Antibody mutations against PRTRC system protein C

The target is PRTRC system protein C from an unclassified Thioalkalivibrio; the sequence shown may be one domain of it: MTATTETMTRIFRLGATDFPDPDPQMQPDDVVELLQRNNPAMPPCQLGERSVEGNRLVFTLDKEPAKTKG
The starting binder is an antibody Fv with a heavy and a light chain, each numbered sequentially along the sequence shown: VH: EVQLVESGGDLVKPGGSLKLSCAASGFTGGNPMMSWVRQTPDKRLEWVATITSIVNVPYYPDTVKGRFTISRDNAKNTLYLQMSSLKSEDTAMYYCTRNDTSSDYRPTGMAYWGQGTSVTVSS VL: NIMMTQSPSSLAVSAGEKVTMNCKSSQSLLQKAEQVNYLAWYQQKPGQSPKLLIYWASTRASGVPDRFTGSGSGTDFTLTISSVQTEDLAVYYCHQYLSSKTQTFGGGTKLEIK

The predicted pose of the binder on its target:
Amino acid sequence: MTATTETMTRIFRLGATDFPDPDPQMQPDDVVELLQRNNPAMPPCQLGERSVEGNRLVFTLDKEPAKTKG
Amino acid sequence: EVQLVESGGDLVKPGGSLKLSCAASGFTGGNPMMSWVRQTPDKRLEWVATITSIVNVPYYPDTVKGRFTISRDNAKNTLYLQMSSLKSEDTAMYYCTRNDTSSDYRPTGMAYWGQGTSVTVSS
Amino acid sequence: NIMMTQSPSSLAVSAGEKVTMNCKSSQSLLQKAEQVNYLAWYQQKPGQSPKLLIYWASTRASGVPDRFTGSGSGTDFTLTISSVQTEDLAVYYCHQYLSSKTQTFGGGTKLEIK
Repeated sequence: MTATTETMTRIFRLGATDFPDPDPQMQPDDVVELLQRNNPAMPPCQLGERSVEGNRLVFTLDKEPAKTKG
Repeated sequence: EVQLVESGGDLVKPGGSLKLSCAASGFTGGNPMMSWVRQTPDKRLEWVATITSIVNVPYYPDTVKGRFTISRDNAKNTLYLQMSSLKSEDTAMYYCTRNDTSSDYRPTGMAYWGQGTSVTVSS
Repeated sequence: NIMMTQSPSSLAVSAGEKVTMNCKSSQSLLQKAEQVNYLAWYQQKPGQSPKLLIYWASTRASGVPDRFTGSGSGTDFTLTISSVQTEDLAVYYCHQYLSSKTQTFGGGTKLEIK
């Protein structure tokens, strides 16, 4: 089997759930907003760290911290 | 060999409507992110609309939101810009742009530009 | 909204000289997870459409001569032409595209050849 090292697939991960990349040419922050729009139960999230799993680029979605008032 | 050709630019009165087209030819594979960018008479460039490659999500700046609609017909390899409620400030050369498909992810800049179509909004 | 400021607005140099022009954004263009700056440079020669020179701040587009170098990160970016040639007469624009929602071009730097 011949693997192409120039072909990477993005995955967006919230906890145990992996969301496939809806559009590879979207900036990753725009993908997060689209995912939240299409999944209303999803909590507010932002991009966290990126990691590599085989030919997959995995973007961790971090829940935004609750705002605190002094 | 690869080519973007805009058409539909015209002289229109304020409040009028106009539909621009951009025919793409010679490209192999993909329907990447495409945009409309206008150049005003003072030579400034202003982004006016983007449509994403697969899910066709449109984006607009506040200056045209609600008045302009970007769309594409992938079967015809054609991008459109429907403009309504035109203002004198919309007078510009309108360029169609297309991203490169050489990366499987992350948008590149606007790799291909057409020759432009001229829109004049004047009484 | 991310403001883009280019400097100088114009300059004139002799062929063979090194040229540096700057682009500054009001917010960082670095996407931290990717470690990529979403900044592009375009060249527009008289009577022509813009042409992509540089994307991701420092990646040369296909067919662009290696005398063109993009550099910088965050809010401060530079386009350098190591040895200007007569065909480089153009206006140069920077473009931020950190998000498709808020894309902005700089006002341009006009390069003239003496």
Every structure and every outcome here is computed, with binding judged from modelled complexes and how favorable their interfaces look; nothing has been measured.

How should the variant with alanine in place of heavy Tyr105 and leucine in place of heavy Pro107 be ranked against the template in predicted binding?
Prediction: Above the template. Both mutations are carried forward. They sit in CDR-H3, where Tyr105 packs on target Met8, Arg10 and Leu57, and Pro107 packs on target Gln27. Ala105 keeps only the Arg10 contact, while Leu107 reaches both Gln25 and Gln27. Nearby, heavy Thr101 gains a hydrogen bond to Gln25, and heavy Ser103 pairs backbone to backbone with Met8. Light Ser100 loses its bond to Gln27. The larger, flexible leucine may suit the glutamines better than proline, but the two mutations are not separated.

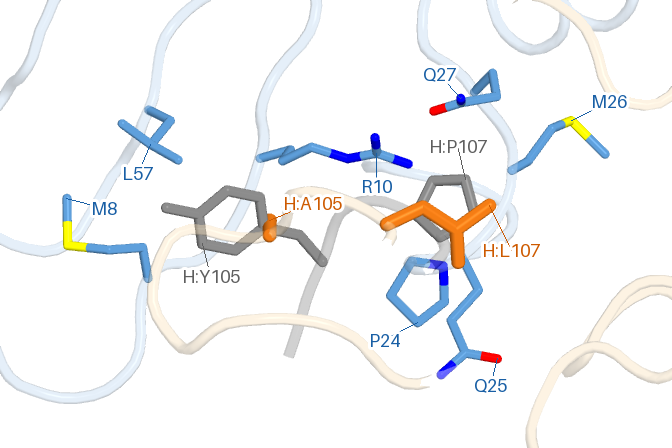
Alanine in place of heavy Tyr105 and leucine in place of heavy Pro107, near target Met8, Arg10, Pro24, Gln25, Met26, Gln27 and Leu57, with old side chains gray, new ones orange and target residues blue. In every panel, a dashed line is a polar contact in that particular model; the text follows the consensus of the predictions, so the two can differ.

Is the variant with histidine in place of heavy Ser53 and threonine in place of light Leu98 worth pursuing for predicted binding?
Prediction: No, it is expected to bind far worse. The template stays as it was. In CDR-H2, Ser53 bonds to target Asp23 through both side chain and backbone and packs on Gln25. His53 has only a backbone hydrogen bond to Gln25. Light position 98, in CDR-L3, grazes Gln27 before and after. Elsewhere, heavy Thr101 loses its hydrogen bond to Gln25 and heavy Leu107 its packing there. Histidine's bulk is a plausible cause.

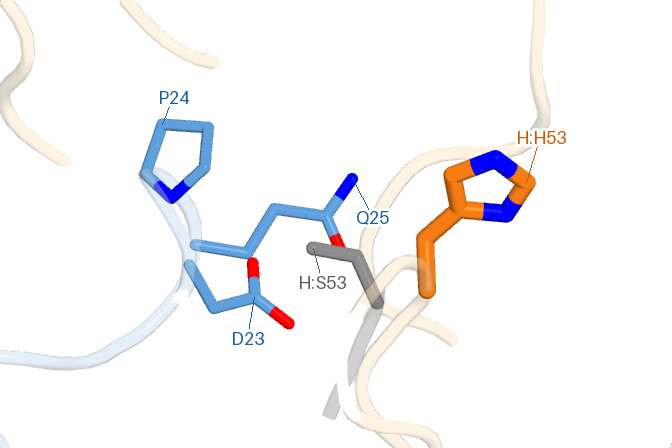
Histidine in place of heavy Ser53, near target Asp23, Pro24 and Gln25.

Is the variant with arginine in place of heavy Thr52 and leucine in place of heavy Thr101 a stronger predicted binder?
Prediction: No, it is a much weaker binder. The template is kept. Thr52, in CDR-H2, hydrogen-bonds to target Asp23 and packs on Met26; Thr101, in CDR-H3, hydrogen-bonds to Gln25. With both replaced, the model finds no placement it can trust, so no new contacts can be read. One likely factor is that leucine's side chain cannot make the hydrogen bond that Thr101 provides.

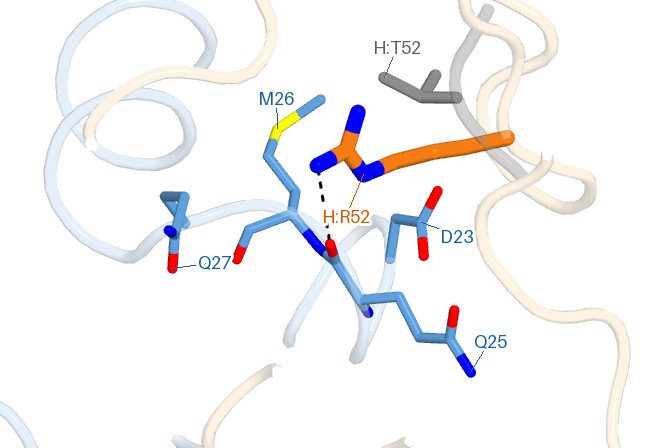
Arginine in place of heavy Thr52, near target Asp23, Gln25, Met26 and Gln27.

How should the variant with arginine in place of light Gln31 and threonine in place of light Tyr97 be ranked against the template in predicted binding?
Prediction: Far below the template, which does not change. Gln31, in CDR-L1, lightly touches target Pro28, Asp29 and Leu47. Tyr97, in CDR-L3, gives a backbone hydrogen bond to Gln27. The variant's modelled pose is too uncertain to show what replaces these contacts. Arginine's positive charge beside Asp29 does not look unfavorable in itself; the loss of the aromatic ring at 97 may matter more.

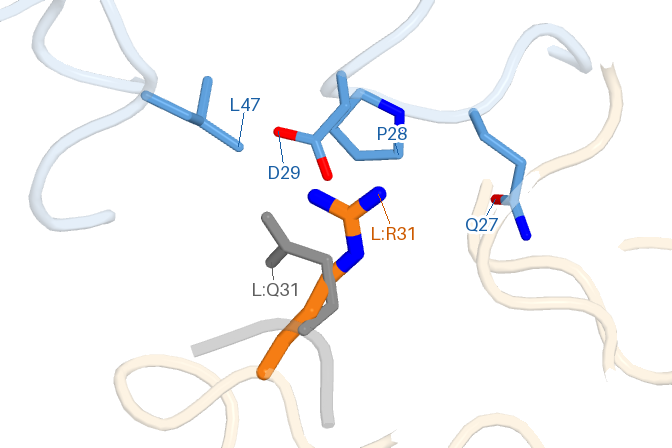
Arginine in place of light Gln31, with the variant laid onto the earlier design's pose, near target Gln27, Pro28, Asp29 and Leu47.

Is the variant with histidine in place of heavy Asn56 and histidine in place of light Gln31 worth pursuing for predicted binding?
Prediction: No, it is expected to bind far worse, and neither mutation is kept. Asn56, in CDR-H2, only brushes target Asp23, and His56 has no lasting contact. Light His31 gains a hydrogen bond to Asp29. Salt bridges also appear from heavy Asp104 to Arg50 and from light Lys101 to Asp30. Against that, heavy Met33 and Leu107 stop packing on Gln25, and light Tyr38 stops packing on Gln27. The new polar contacts perhaps do not repay that lost packing.

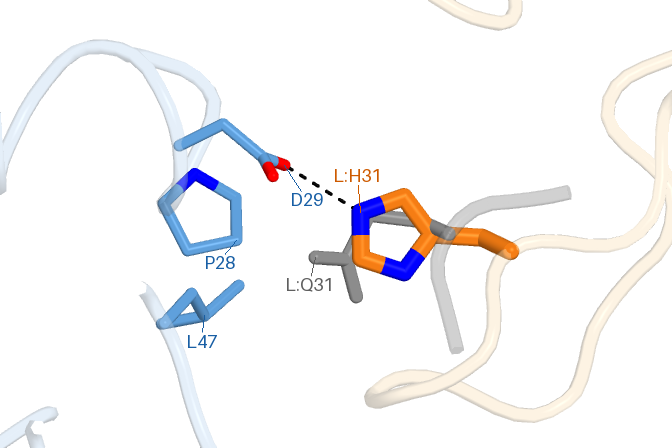
Histidine in place of light Gln31, near target Pro28, Asp29 and Leu47.

Is the variant with phenylalanine in place of light Tyr97 and valine in place of light Leu98 a stronger predicted binder?
Prediction: No, it is a weaker binder, though not drastically so. The template carries on. Both positions are in CDR-L3. Phe97 keeps the aromatic ring and the backbone hydrogen bond to target Gln27, losing only the hydroxyl group. Val98 grazes Gln27 just as Leu98 does. The listed contacts are the same before and after, so they do not explain the drop.

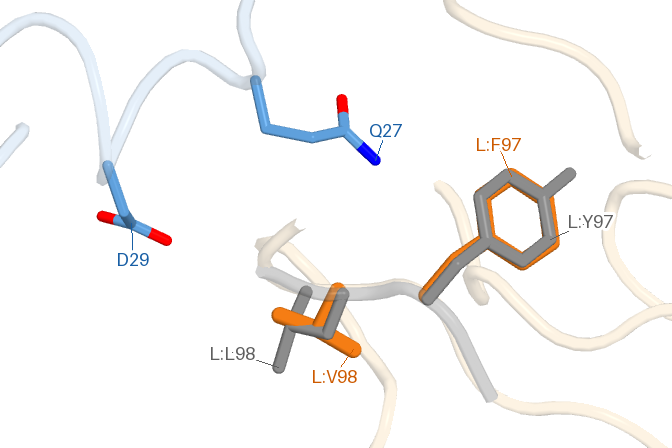
Phenylalanine in place of light Tyr97 and valine in place of light Leu98, near target Gln27 and Asp29.

How should the variant with arginine in place of light Tyr38 and asparagine in place of light Leu98 be ranked against the template in predicted binding?
Prediction: Far below the template, which is retained. Tyr38, in CDR-L1, packs on target Gln27, and Leu98 makes slight contact with the same residue. No reliable pose emerges for the variant, so its contacts remain unknown. The probable weakness is the swap of a broad aromatic ring for a charged, non-aromatic chain at 38.

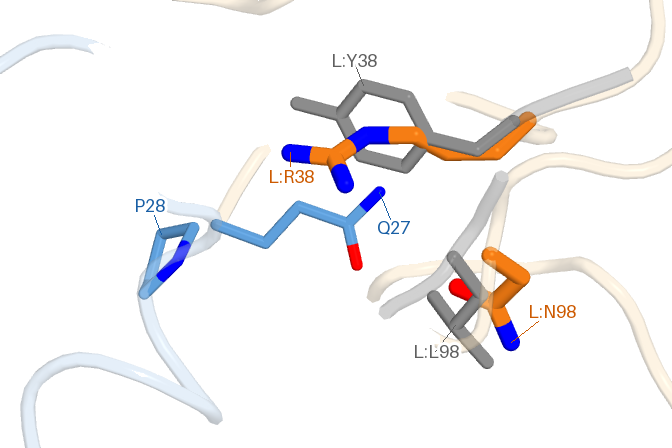
Arginine in place of light Tyr38 and asparagine in place of light Leu98, near target Gln27 and Pro28.

Is the variant with methionine in place of light Gln31 and glutamine in place of light Tyr38 worth pursuing for predicted binding?
Prediction: No, it is expected to bind far worse. The template stands. Both mutations fall in CDR-L1: Gln31 skims target Pro28, Asp29 and Leu47, while Tyr38 packs on Gln27. The model again cannot place the variant with confidence. Glutamine is polar but has no aromatic ring, which may leave Gln27 poorly covered. The share owed to Met31 cannot be told.

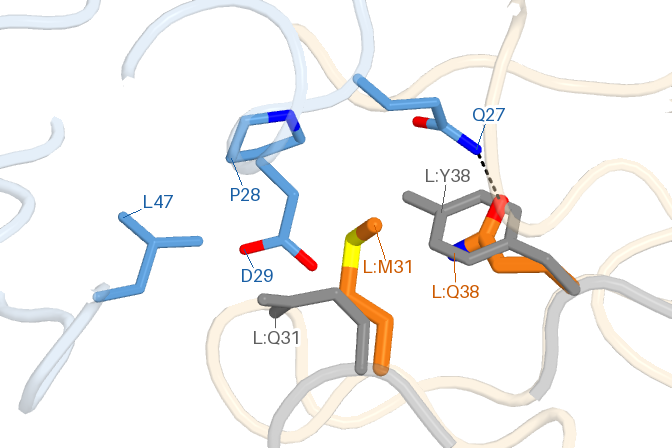
Methionine in place of light Gln31 and glutamine in place of light Tyr38, near target Gln27, Pro28, Asp29 and Leu47.

Is the variant with methionine in place of heavy Ile54 and asparagine in place of heavy Asp104 a stronger predicted binder?
Prediction: No, it is a weaker binder, by a plain margin rather than a large one. The template is unchanged. In CDR-H2, Met54 keeps Ile54's backbone hydrogen bond to target Asp23 and its packing on Asp23 and Pro24. In CDR-H3, Asp104 lightly touches Met8 and Leu57, whereas Asn104 touches only Met8. The neighboring Ser103 loses its backbone pairing with Met8, which may account for part of the decline.

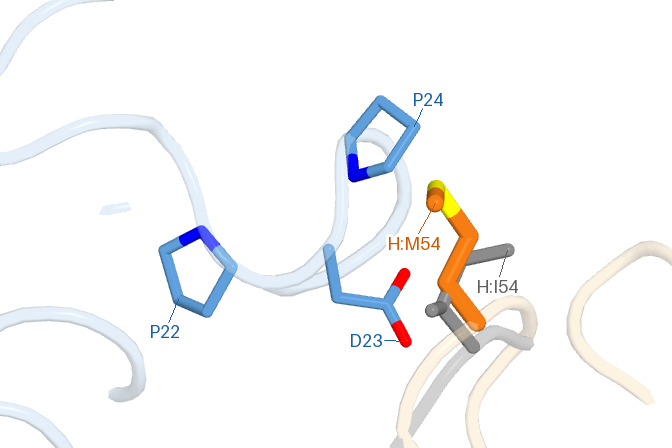
Methionine in place of heavy Ile54, near target Pro22, Asp23 and Pro24.

How should the variant with glycine in place of heavy Ser53 and asparagine in place of light Ser100 be ranked against the template in predicted binding?
Prediction: Above the template. Both mutations are carried forward. In CDR-H2, Gly53 gives up Ser53's bonds to target Asp23 but makes a backbone hydrogen bond to Gln25. In CDR-L3, Ser100 has just a backbone hydrogen bond to Asp30. Asn100 keeps it, packs on Gln27, and adds side-chain hydrogen bonds to the backbone of Gln25 and Gln27. Heavy Thr52 now packs on Asp23 and Gln25, while heavy Ile54 lets go of Asp23. Asparagine's larger polar side chain probably helps, though the pair is not separated.

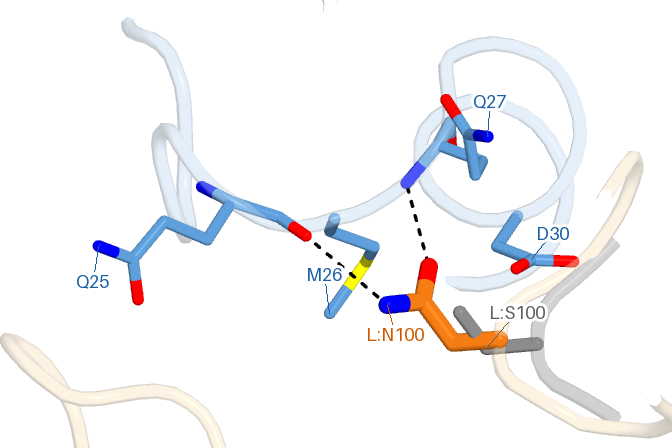
Asparagine in place of light Ser100, near target Gln25, Met26, Gln27 and Asp30.

Is the variant with threonine in place of heavy Ser103 and serine in place of light Tyr38 worth pursuing for predicted binding?
Prediction: No, it is expected to bind far worse. The template remains. In CDR-H3, Ser103 pairs backbone to backbone with target Met8; Thr103 merely grazes the stretch from Thr5 to Met8. In CDR-L1, Ser38 replaces Tyr38's packing on Gln27 with a hydrogen bond to it. Light Lys101 also stops packing on Asp30. A small serine likely cannot stand in for the aromatic ring, even with its new bond.

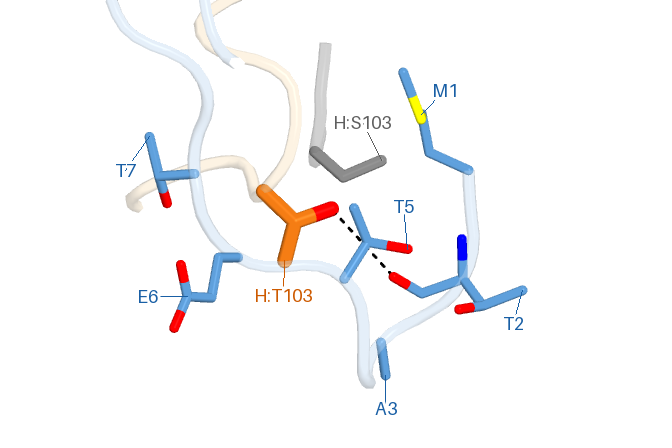
Threonine in place of heavy Ser103, near target Met1, Thr2, Ala3, Thr5, Glu6 and Thr7.

Is the variant with tyrosine in place of heavy Thr52 and glycine in place of light Ala33 a stronger predicted binder?
Prediction: No, it is a much weaker binder, and the template is kept. In CDR-H2, Thr52 hydrogen-bonds to target Asp23 and packs on Asp23 and Gln25. Tyr52 touches more: it packs on Asp23, Gln25 and Met26 and hydrogen-bonds to Gln27 and Asp30. In CDR-L1, Gly33 loses Ala33's packing on Phe59 but gains a backbone hydrogen bond to Arg50. Meanwhile heavy Asn31, heavy Gly53 and light Asn100 each lose a hydrogen bond to Gln25. Tyrosine's size may be what disturbs those neighbors.

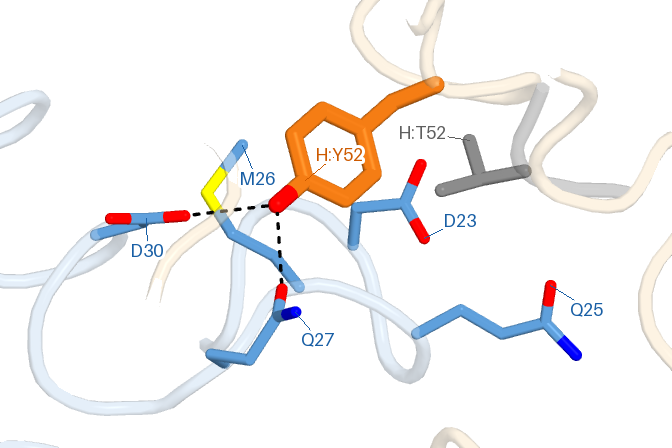
Tyrosine in place of heavy Thr52, near target Asp23, Gln25, Met26, Gln27 and Asp30.

How should the variant with leucine in place of light Ala33 and leucine in place of light Tyr38 be ranked against the template in predicted binding?
Prediction: Far below the template, which stays in place. In CDR-L1, Ala33 packs on target Phe59 and Tyr38 on Gln27. The modelled complex is not dependable enough to read new contacts. Leu38 is hydrophobic but not aromatic, so the missing ring is again a reasonable suspect; the larger side chain at 33 could contribute too.

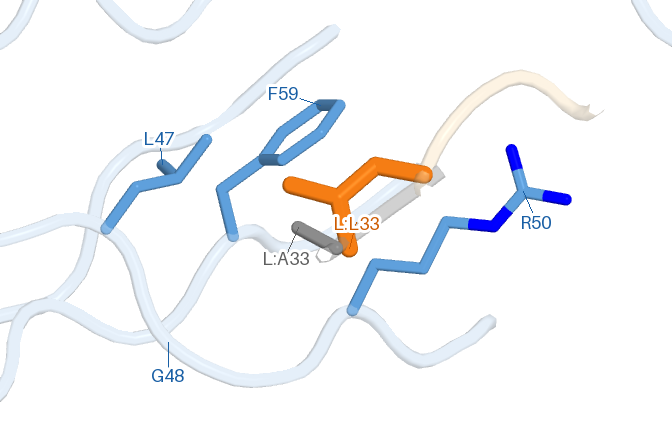
Leucine in place of light Ala33, near target Leu47, Gly48, Arg50 and Phe59.

Is the variant with arginine in place of light Ser99 and tyrosine in place of light Asn100 worth pursuing for predicted binding?
Prediction: No, it is expected to bind far worse. Neither mutation is adopted. In CDR-L3, Ser99 hydrogen-bonds to target Asp30. Beside it, Asn100 bonds to Gln25, Gln27 and Asp30 and packs on Gln27. The variant has no trustworthy pose. Arginine's charge should be welcome near Asp30, so the likelier trouble is two much larger side chains side by side.

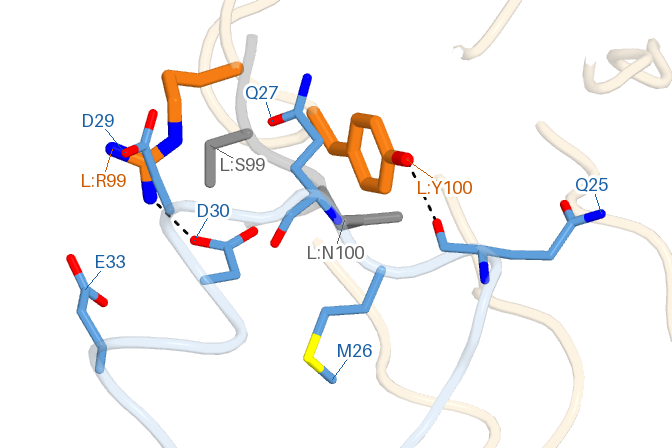
Tyrosine in place of light Asn100 and arginine in place of light Ser99, near target Gln25, Met26, Gln27, Asp29, Asp30 and Glu33.

Is the variant with phenylalanine in place of heavy Leu107 and glutamic acid in place of light Asn100 a stronger predicted binder?
Prediction: No, it is a much weaker binder. The template holds. In CDR-H3, Leu107 packs on target Gln27, but Phe107 only skims Gln25 and Gln27. In CDR-L3, Glu100 still bonds to Gln27 and Asp30 and packs on Met26, Gln27 and Asp30, yet loses the bond to Gln25. The whole pose shifts, breaking heavy Asp104's salt bridge with Arg50 and heavy Ser103's pairing with Met8. Glutamic acid's negative charge close to Asp30 is probably unfavorable.

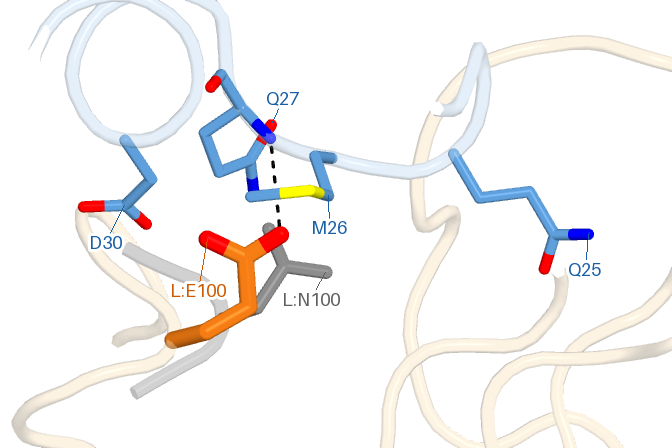
Glutamic acid in place of light Asn100, near target Gln25, Met26, Gln27 and Asp30.

How should the variant with isoleucine in place of heavy Ser103 and alanine in place of heavy Asp104 be ranked against the template in predicted binding?
Prediction: Far below the template, which is not altered. In CDR-H3, Ser103 pairs with target Met8 through its backbone, and Asp104 forms a salt bridge with Arg50. Ile103 only brushes Gln25, and Ala104 packs on Glu6. Heavy Gly53 and Ile54 gain backbone hydrogen bonds to Asp23, but heavy Asn31 loses its own to Gln25. Alanine has no charge to offer Arg50, a likely part of the loss.

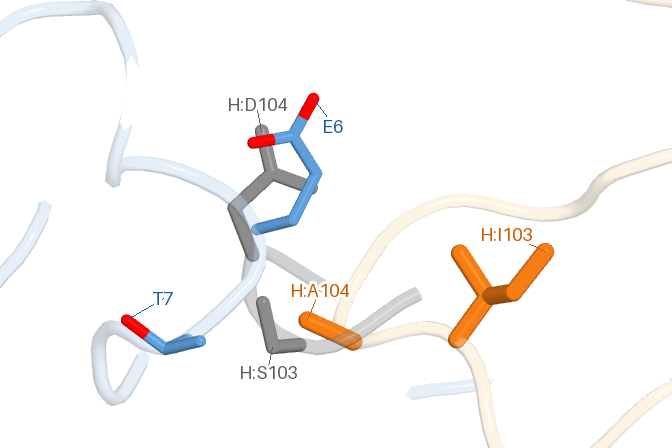
Alanine in place of heavy Asp104 and isoleucine in place of heavy Ser103, with the old binder laid onto the new pose, near target Glu6 and Thr7.

Is the variant with asparagine in place of heavy Asp104 and serine in place of light Asn100 worth pursuing for predicted binding?
Prediction: No, it is expected to bind far worse, so the template is left alone. In CDR-H3, Asn104 is neutral and trades the salt bridge with target Arg50 for faint contact with Met8 and Leu57. In CDR-L3, Ser100 keeps the backbone hydrogen bond to Asp30 but loses Asn100's packing on Gln27 and its side-chain bonds to Gln25 and Gln27. The lost charge and the shorter side chain plausibly both hurt, but their shares are unknown.

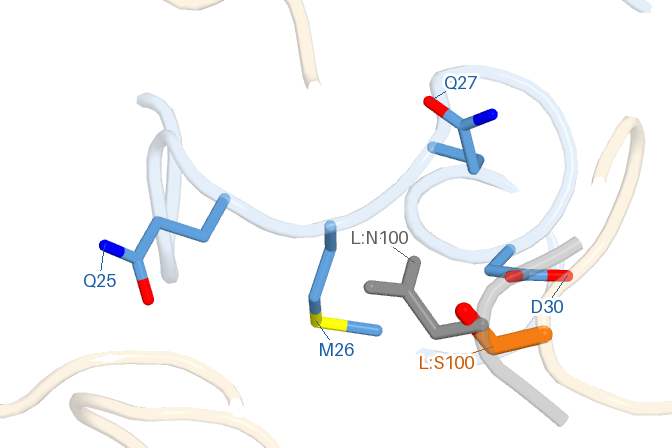
Serine in place of light Asn100, near target Gln25, Met26, Gln27 and Asp30.

The best design overall is the template that carries heavy Gly53, Ala105 and Leu107 and light Asn100. It is predicted to bind better than the starting antibody, and its modelled interface is a confident one: VH: EVQLVESGGDLVKPGGSLKLSCAASGFTGGNPMMSWVRQTPDKRLEWVATITGIVNVPYYPDTVKGRFTISRDNAKNTLYLQMSSLKSEDTAMYYCTRNDTSSDARLTGMAYWGQGTSVTVSS VL: NIMMTQSPSSLAVSAGEKVTMNCKSSQSLLQKAEQVNYLAWYQQKPGQSPKLLIYWASTRASGVPDRFTGSGSGTDFTLTISSVQTEDLAVYYCHQYLSNKTQTFGGGTKLEIK

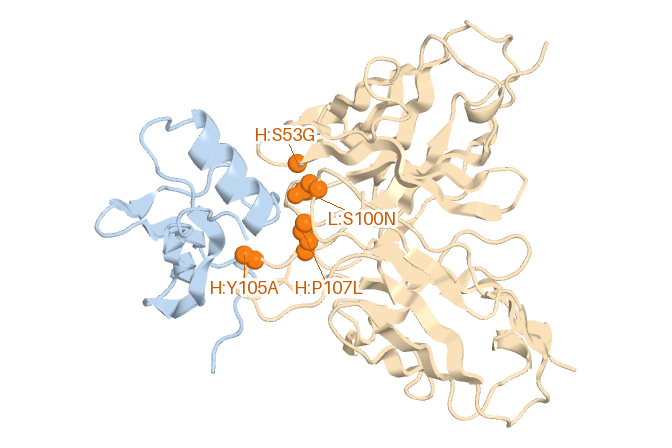
The whole final complex, with the target pale blue, the binder pale orange and the side chains that differ from the start shown as orange spheres.

What does this target want from a binder? The predictions favor close, polar-compatible coverage of target Gln25 and Gln27, flanked by contacts to Asp23, Asp30 and Arg50. Since every variant changes two positions, each lesson below is a leaning, not proof.

On the light chain, position 38 favors tyrosine packed on Gln27: arginine, glutamine, serine and leucine all fare far worse, and none is aromatic. Position 97 also favors tyrosine; phenylalanine costs less than threonine in the pairs tried. Position 100 favors asparagine, which is polar, neutral and mid-sized, over serine, tyrosine or glutamic acid. Position 99 suits a small polar serine facing Asp30. Position 33 suits alanine against Phe59, and position 31 suits glutamine. Lys101, never varied, pairs with Glu33.

On the heavy chain, position 52 favors threonine, small and able to hydrogen-bond to Asp23, over arginine or tyrosine. Position 53 favors something small: glycine is in the best design, serine comes before it, and histidine does badly. Ser103 should keep its backbone pairing with Met8, and Asp104 its negative charge for Arg50. Alanine at 105 and leucine at 107 arrive together in a better design, and phenylalanine at 107 appears in a much worse one.

What to avoid, on these predictions, is bulk at heavy 52 and 53 or light 99 and 100, added negative charge near Asp30, and loss of the aromatic ring at light 38. A new hydrogen bond or salt bridge is no guarantee either: several variants gain one and are still predicted to bind far worse.